# Substitutions in a minibinder against a putative NAD(P)H nitroreductase

The target was a putative NAD(P)H nitroreductase from Bacteroidota.

Target sequence: MIFDIIKKRRSVFPVQYNDVQIETADIEKVLEAANWAPNHKCTEPWRFKVIQGDAKGRLGTFLSKKYEEVDPRPKAIKIKKLQENPQRASAIIAICMQRDTNESLPEWEEVAAVAMAVQNMWLQCTEMGIGCYWSSPGLIKYMDEFLTLAEGEKCLGFFYMGNFDGELSDGKRGPIEAKTEWIS

Starting binder: QRKRTPAEIKLALEILLTMAVDSDSTEEINDLYDTADELITILQADPDDEAAQARAEEIIAKYGNHQ

Backbone model:
């Protein structure tokens, strides 16, 4: 049932991924789920760049070198993790957003639509038993140096994907009642 | 409170390091690295050290159960 999938969804981090590769057909199914997100004025602002194979290592090298270039005091452990984490994934999807060329709606609505598309991807992965999480380091502002981005397109982060072993811990949330006000 | 295994503590450490990669806040990054150093110290402690176990559980609960 959909509610069970919603409750089951967790971030699964690259260190948790095993070596079993995700098939192209499964990546396509996850992307198809994204394509059914609601979006105001039908702008369909989501754009996805699938990074796999040798491109994962090039992404890691790019991120680690960019971090060293722009950070005033780069830390060795962060350089290492930036290099390693893309290689741990079976695939990485750069989450991008195309601003409507007519600017017919506020940008926050387009960001929200992309976020809903990514949530669909996450739920689809959860149903399929595929691990994933959305990484959004500040380094994403340099992704026009790694990807070919159209005019008005920008990267919002990386959707890491990988198979994993075992069970995940149950999630925890405070009560929804504390976050709900009924107005009549 | 059940005892946390070295594997669980190592996973929490790796998650903290990943969160530091994703953060732009100097204060948050410093806090995450300080917390990671605590977990390294806990990994070196006696597995039956009650204070170390309590701290490990606090860290795991704070960072592990909400994502």
């Amino acid at each position: 049932m959909i509610f069970d999938i919603i409750k089951k969804r967790r971030s699964v981090f690259p260190v948790q991924y095993n070596d079993v590769q995700i098939e192209t057909a499964d990546i396509e199914k996850v992307l198809e789920a994204a394509n059914w997100a609601p979006n105001h004025k039908c702008t369909e602002p989501w754009r996805f760049k699938v990074i796999q194979g040798d491109a994962k290592g090039r992404l890691g090298t790019f991120l680690s070198k960019k971090y060293e270039e722009v950070d005033p005091r780069p830390k060795a452990i962060k350089i290492k993790k930036l290099q390693e984490n893309p290689q741990r994934a079976s695939a990485i999807i750069a989450i991008c957003m195309q601003r409507d060329t007519n600017e017919s709606l506020p940008e926050w609505e387009e960001v929200a639509a992309v976020a809903m598309a990514v949530q669909n991807m996450w739920l689809q992965c959860t149903e399929m038993g595929i691990g994933c999480y959305w990484s959004s380091p500040g380094l994403i502002k340099y992704m026009d140096e790694f990807l070919t981005l159209a005019e008005g397109e920008k990267c919002l982060g990386f959707f890491y994907m990988g198979n994993f072993d075992g069970e995940l811990s149950d999630g925890k949330r405070g009560p929804i009642e504390a976050k709900t006000e009924w107005i009549s | 409170q059940r005892k946390r295994t070295p594997a669980e503590i190592k996973l929490a450490l790796e998650i903290l390091l990943t969160m530091a990669v994703d953060s732009d806040s100097t204060e948050e990054i410093n806090d995450l690295y300080d917390t990671a150093d605590e977990l390294i110290t806990i990994l070196q402690a006696d597995p039956d050290d009650e204070a170390a176990q309590a701290r490990a559980e606090e860290i795991i609960a704070k960072y592990g159960n909400h994502q």

All structures and effects on binding described here were computed, not measured.

## The first helix and flanking loops

The first variant combined binder substitutions I15M and D24L. I15, on the first helix, had rested on target F13, while D24, in the following loop, hydrogen-bonded to the backbone of target G138. The pair was predicted to be deleterious, so the starting design remained the parent. M15 touched target F13 and Q16, but L24 found no lasting partner. Losing the loop's bond may have mattered, though neither substitution was tested alone.

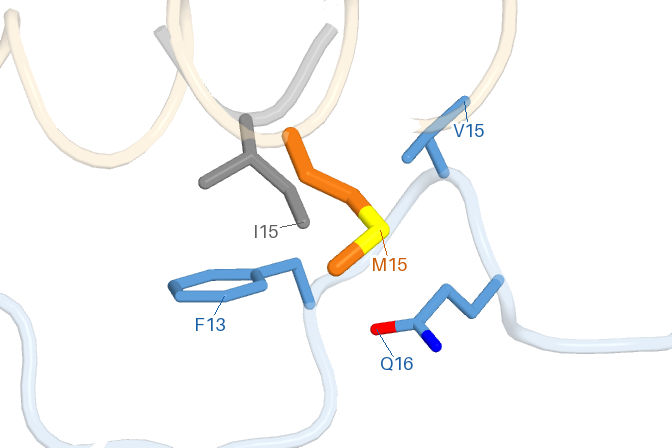
I15M beside target F13, V15 and Q16, with the old side chain gray, the new one orange and target residues blue. Each close-up shows one of several predicted models, with close polar atoms joined by dashes; the text follows the consensus of the predictions, so the two can differ.

Next came E14Y with H66Q. Binder E14 had touched target V15 and formed a salt bridge with K81; H66, in the binder's tail, lay against target K172. This variant was predicted to be damaging. Y14 kept V15 but lost K81, and Q66 only grazed target R10 and R173, so either site could have been responsible.

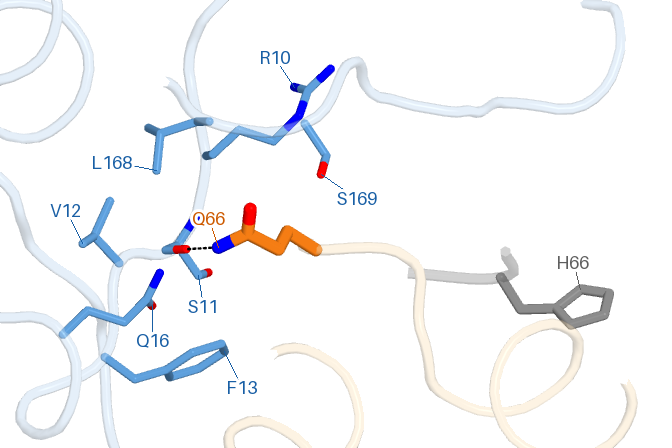
H66Q near target R10, S11 and F13, with the old binder overlaid on the new pose.

E14M changed only the glutamate that paired with target K81. It was predicted to be deleterious. No reliable pose emerged, so the loss of a polar partner for the lysine was only a plausible explanation.

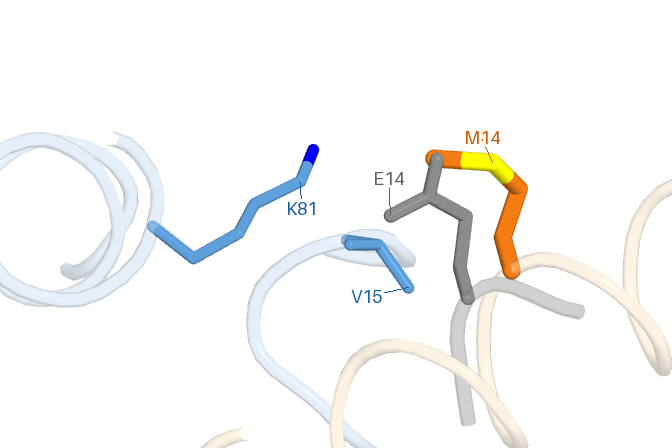
E14M with target V15 and K81.

D22L replaced a first-helix aspartate that hydrogen-bonded to target Y133 and S135. The effect was predicted to be damaging. Leucine lay against target K81 and L82 instead, the binder shifted, and its E14 lost the salt bridge. The aspartate's bonds probably helped hold the helix in register.

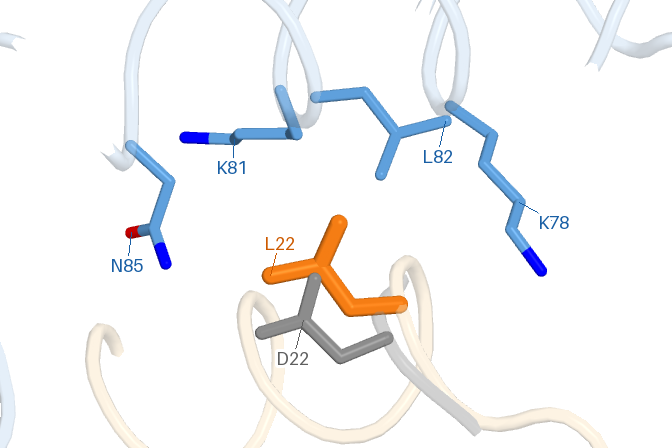
D22L near target K78, K81, L82 and N85, with the old binder overlaid on the new pose.

T18D put a charge on the first helix where threonine had touched target F13 and Y133. It was predicted to be beneficial and became the parent. D18 kept F13, formed a salt bridge with target K81, and hydrogen-bonded to target N85 and the V15 backbone. A short carboxylate apparently suited this cluster of hydrogen-bond donors.

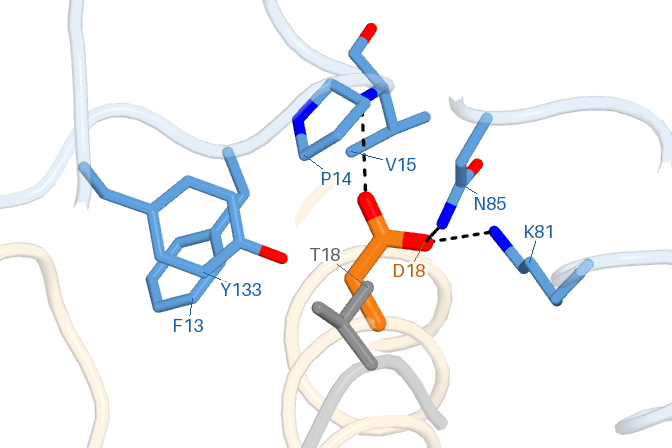
T18D among target F13, V15, K81, N85 and Y133.

## The tail and the middle of the first helix

H66W replaced a tail histidine that, in this parent, lay against target K172 and made hydrogen bonds with D170 and R173. The substitution was predicted to be deleterious. Tryptophan settled on target F13 instead, apparently a poor exchange for those contacts.

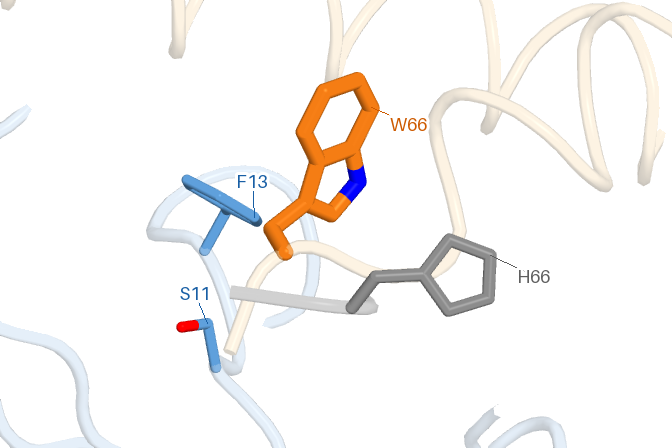
H66W near target S11 and F13, with the old binder overlaid on the new pose.

D18R reversed the charge facing target K81, N85 and V15. It was predicted to be severely damaging, and the binder could not be placed reliably. A long cation beside the lysine would plausibly bring both repulsion and crowding.

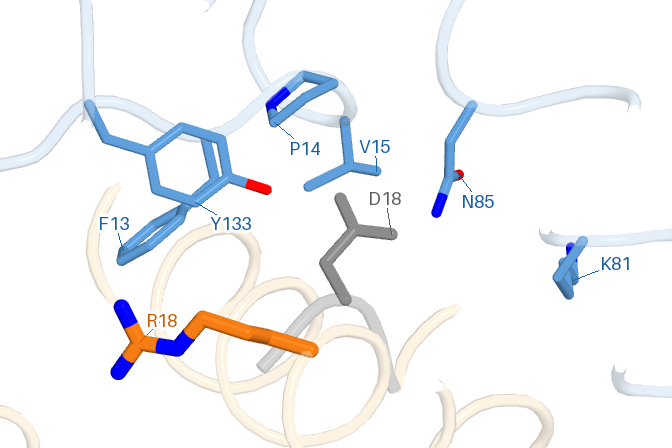
D18R with target F13, V15, K81 and N85.

D18L offered the same polar partners a hydrocarbon of roughly aspartate's shape. This was predicted to be damaging. Leucine touched target F13 and Y133, as threonine had, suggesting that packing could not replace the salt bridge and hydrogen bonds.

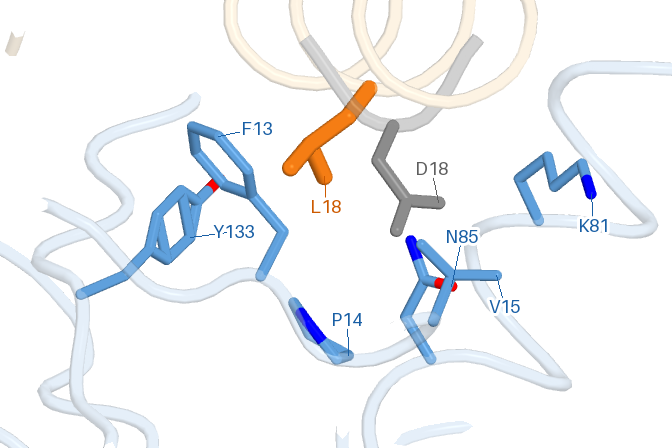
D18L with target F13, K81, N85 and Y133.

M19A and H66F came together, trimming a first-helix methionine that touched target F13 and replacing the histidine beside target K172. The combination was predicted to be deleterious. A19 still reached F13, and F66 moved onto it too, abandoning the histidine's partners. That resemblance to H66W pointed to the tail without clearing the alanine.

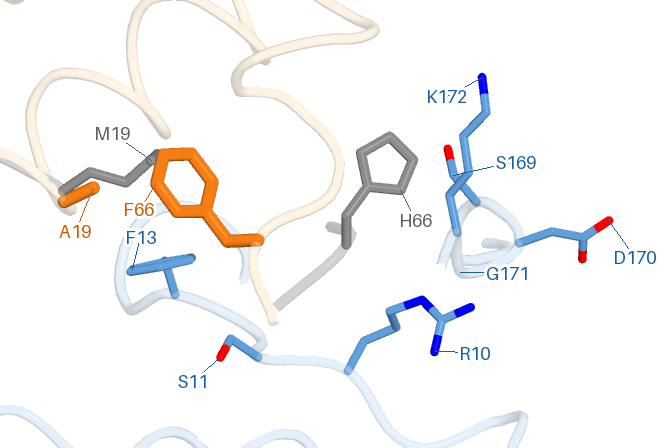
H66F and M19A with target R10, F13, D170 and K172.

D18W with D24V removed two binder aspartates, one bonded to target V15, K81 and N85, the other to target G138. The variant was predicted to be strongly deleterious. W18 spread across target F13, P14, N85, Y133 and Y160, while V24 made no persistent contact. Broader packing seemingly failed to repay the lost polar bonds, though the two effects could not be separated.

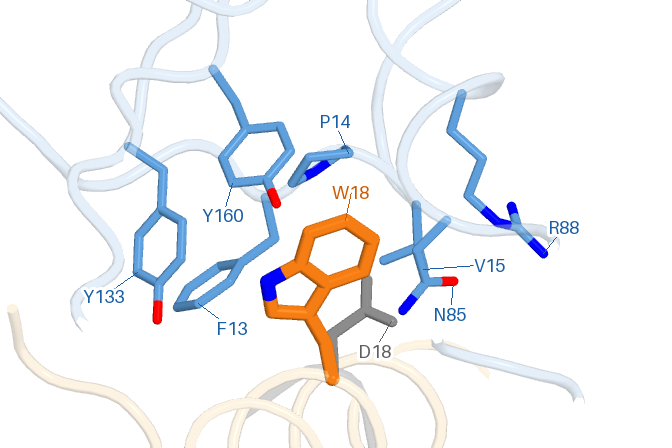
D18W among target F13, P14, N85, Y133 and Y160.

## Along the first helix and into the loops

K10I and E14Q changed a binder lysine with no stable target contact and the glutamate paired with target K81. Together they were predicted to be neutral, and the parent was retained. I10 remained unengaged, while Q14 kept target V15 and hydrogen-bonded to K81. Position 14 therefore seemed to need a polar partner for the lysine more than a full charge.

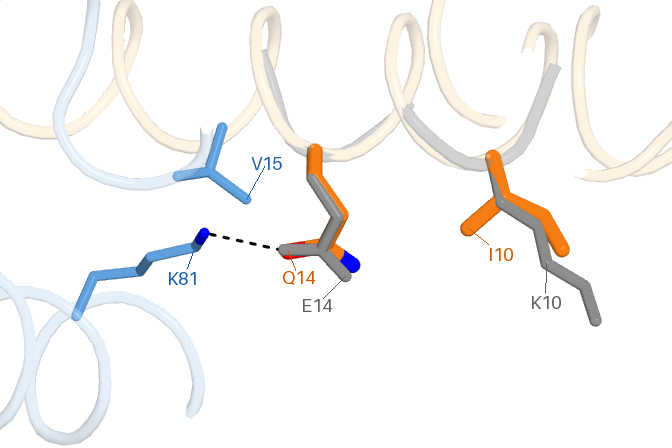
E14Q and K10I with target V15 and K81.

S25P altered a serine between the binder's helices that had no regular target partner. Predicted to be advantageous, it joined T18D in the parent. Proline merely brushed target D71, but binder D34 gained a salt bridge with target K75, and binder Y33 reached target K78. Meanwhile, the hydrogen bonds to target Y133 and G138 disappeared. A stiffer loop may have positioned the second helix more favorably.

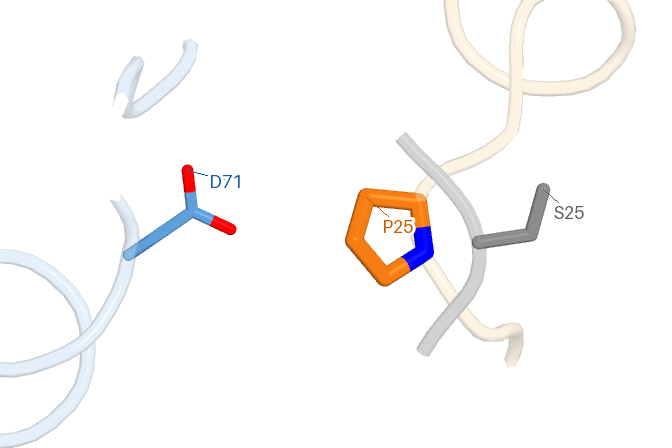
S25P near target D71, with the old binder overlaid on the new pose.

I15Y enlarged the side chain lying against target F13 and Q16. It was predicted to be severely damaging. Tyrosine kept both neighbors, while binder N65 lost its contacts with target R10 and F13. The ring may have displaced the tail, although the contacts hardly explained so large an effect.

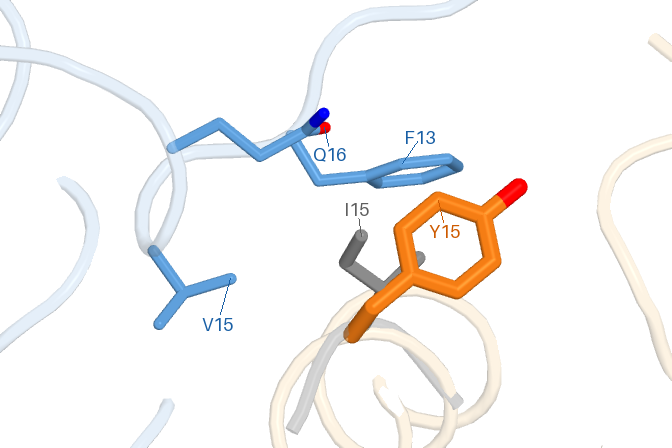
I15Y beside target F13, V15 and Q16.

P25N with N65T replaced the proline near target D71 and a tail asparagine that engaged target R10, S11 and F13. The pair was predicted to be deleterious. N25 had no consistent partner, T65 moved to target G171, K172 and R173, and the second helix lost its recently gained contacts. That fitted a structural role for proline, but the tail could also have contributed.

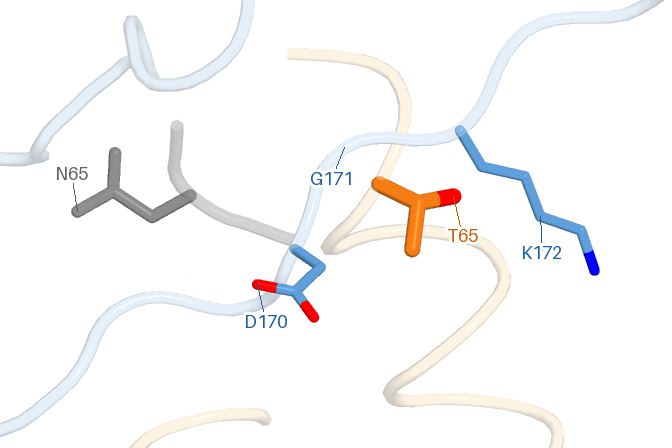
N65T near target D170, G171 and K172, with the old binder overlaid on the new pose.

D18T restored the original threonine in place of the aspartate bonded to target V15, K81 and N85. The reversion was predicted to be highly damaging. Threonine retained only target F13, reinforcing the inference that this polar network anchored the helix.

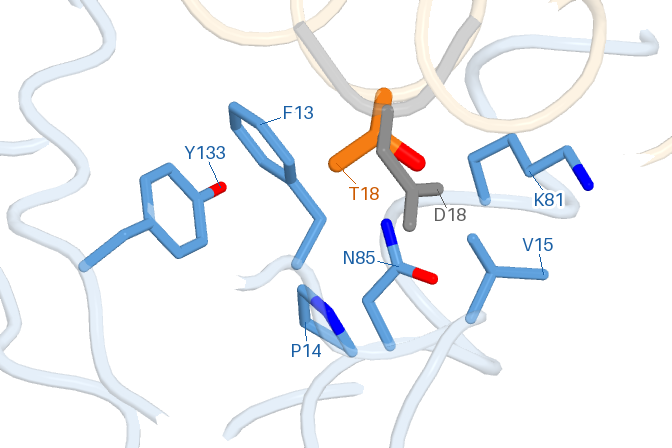
D18T among target F13, V15, K81 and N85.

H66F, now alone, replaced the histidine engaging target K172 and R173. It was predicted to be deleterious. Phenylalanine only skimmed target R10 and F13, and neighboring binder N65 lost its hydrogen bonds. Histidine probably helped seat the tail through polar contacts.

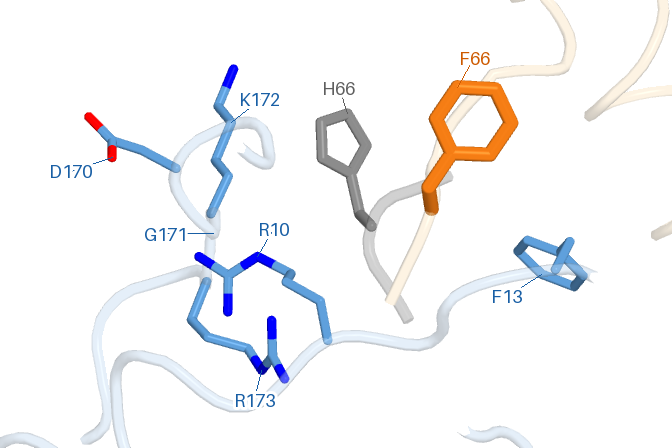
H66F with target R10, F13, K172 and R173.

## Facing the target helix around K78

V21F enlarged a valine that nestled against target K81 and L82, its backbone hydrogen-bonded to target K78. The change was predicted to be damaging. Phenylalanine touched K78 and L82 but lost K81 and the hydrogen bond, suggesting that a compact side chain fitted better.

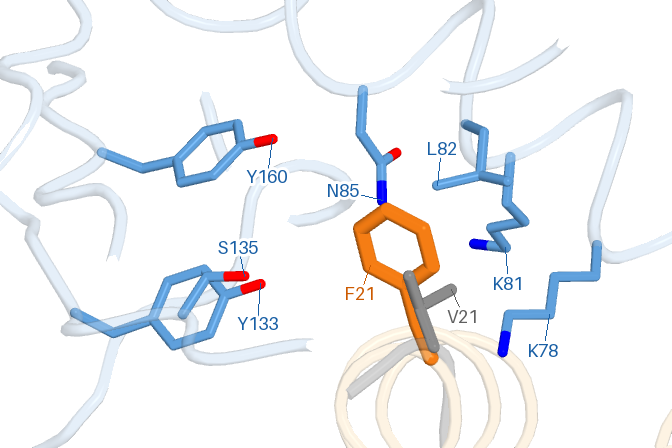
V21F beside target K78, K81 and L82.

S23E and Y33L changed a loop serine that grazed target K78 and a second-helix tyrosine resting on target I77 and K78. The pair was predicted to be beneficial and was kept. Both new residues retained those contacts. Binder D22 regained its bond to target Y133, and binder V21 and D34 added packing against target K78 and K75, respectively, although binder N65 lost hydrogen bonds. Leucine may have allowed a closer fit, or glutamate may have complemented the nearby lysines; neither was isolated.

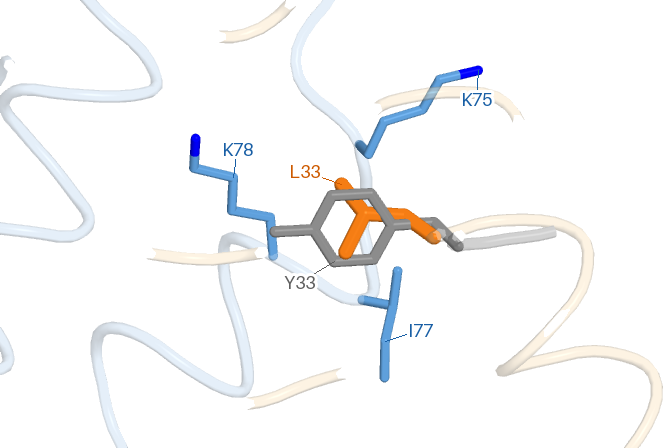
Y33L beside target K75, I77 and K78.

## The whole interface

The best design carried T18D, S23E, S25P and Y33L, together predicted to be strongly advantageous over the start, with a confidently modelled interface.

Its sequence: QRKRTPAEIKLALEILLDMAVDEDPTEEINDLLDTADELITILQADPDDEAAQARAEEIIAKYGNHQ

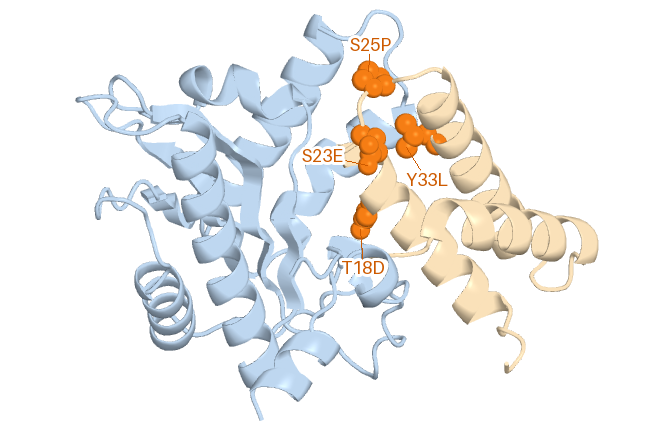
The whole complex, with the target pale blue, the binder pale orange and side chains differing from the start as orange spheres.

The predictions favored a first helix with well-placed polar groups: above all aspartate at 18 for target K81, N85 and the V15 backbone, then aspartate at 22 for target Y133 and S135, and glutamate or probably glutamine at 14 for K81. Beside these, they favored compact hydrophobic residues, with binder I15 on target F13 and Q16, and binder V21 on target K81 and L82.

Elsewhere in the binder, they favored proline at 25, histidine at 66, and E23 with L33 as a pair, with the second helix lying against target K75, I77 and K78. They disfavored aromatic replacements at 15, 21 and 66, a positive charge at 18, and trading the polar groups at 14, 18 or 22 for hydrophobic ones.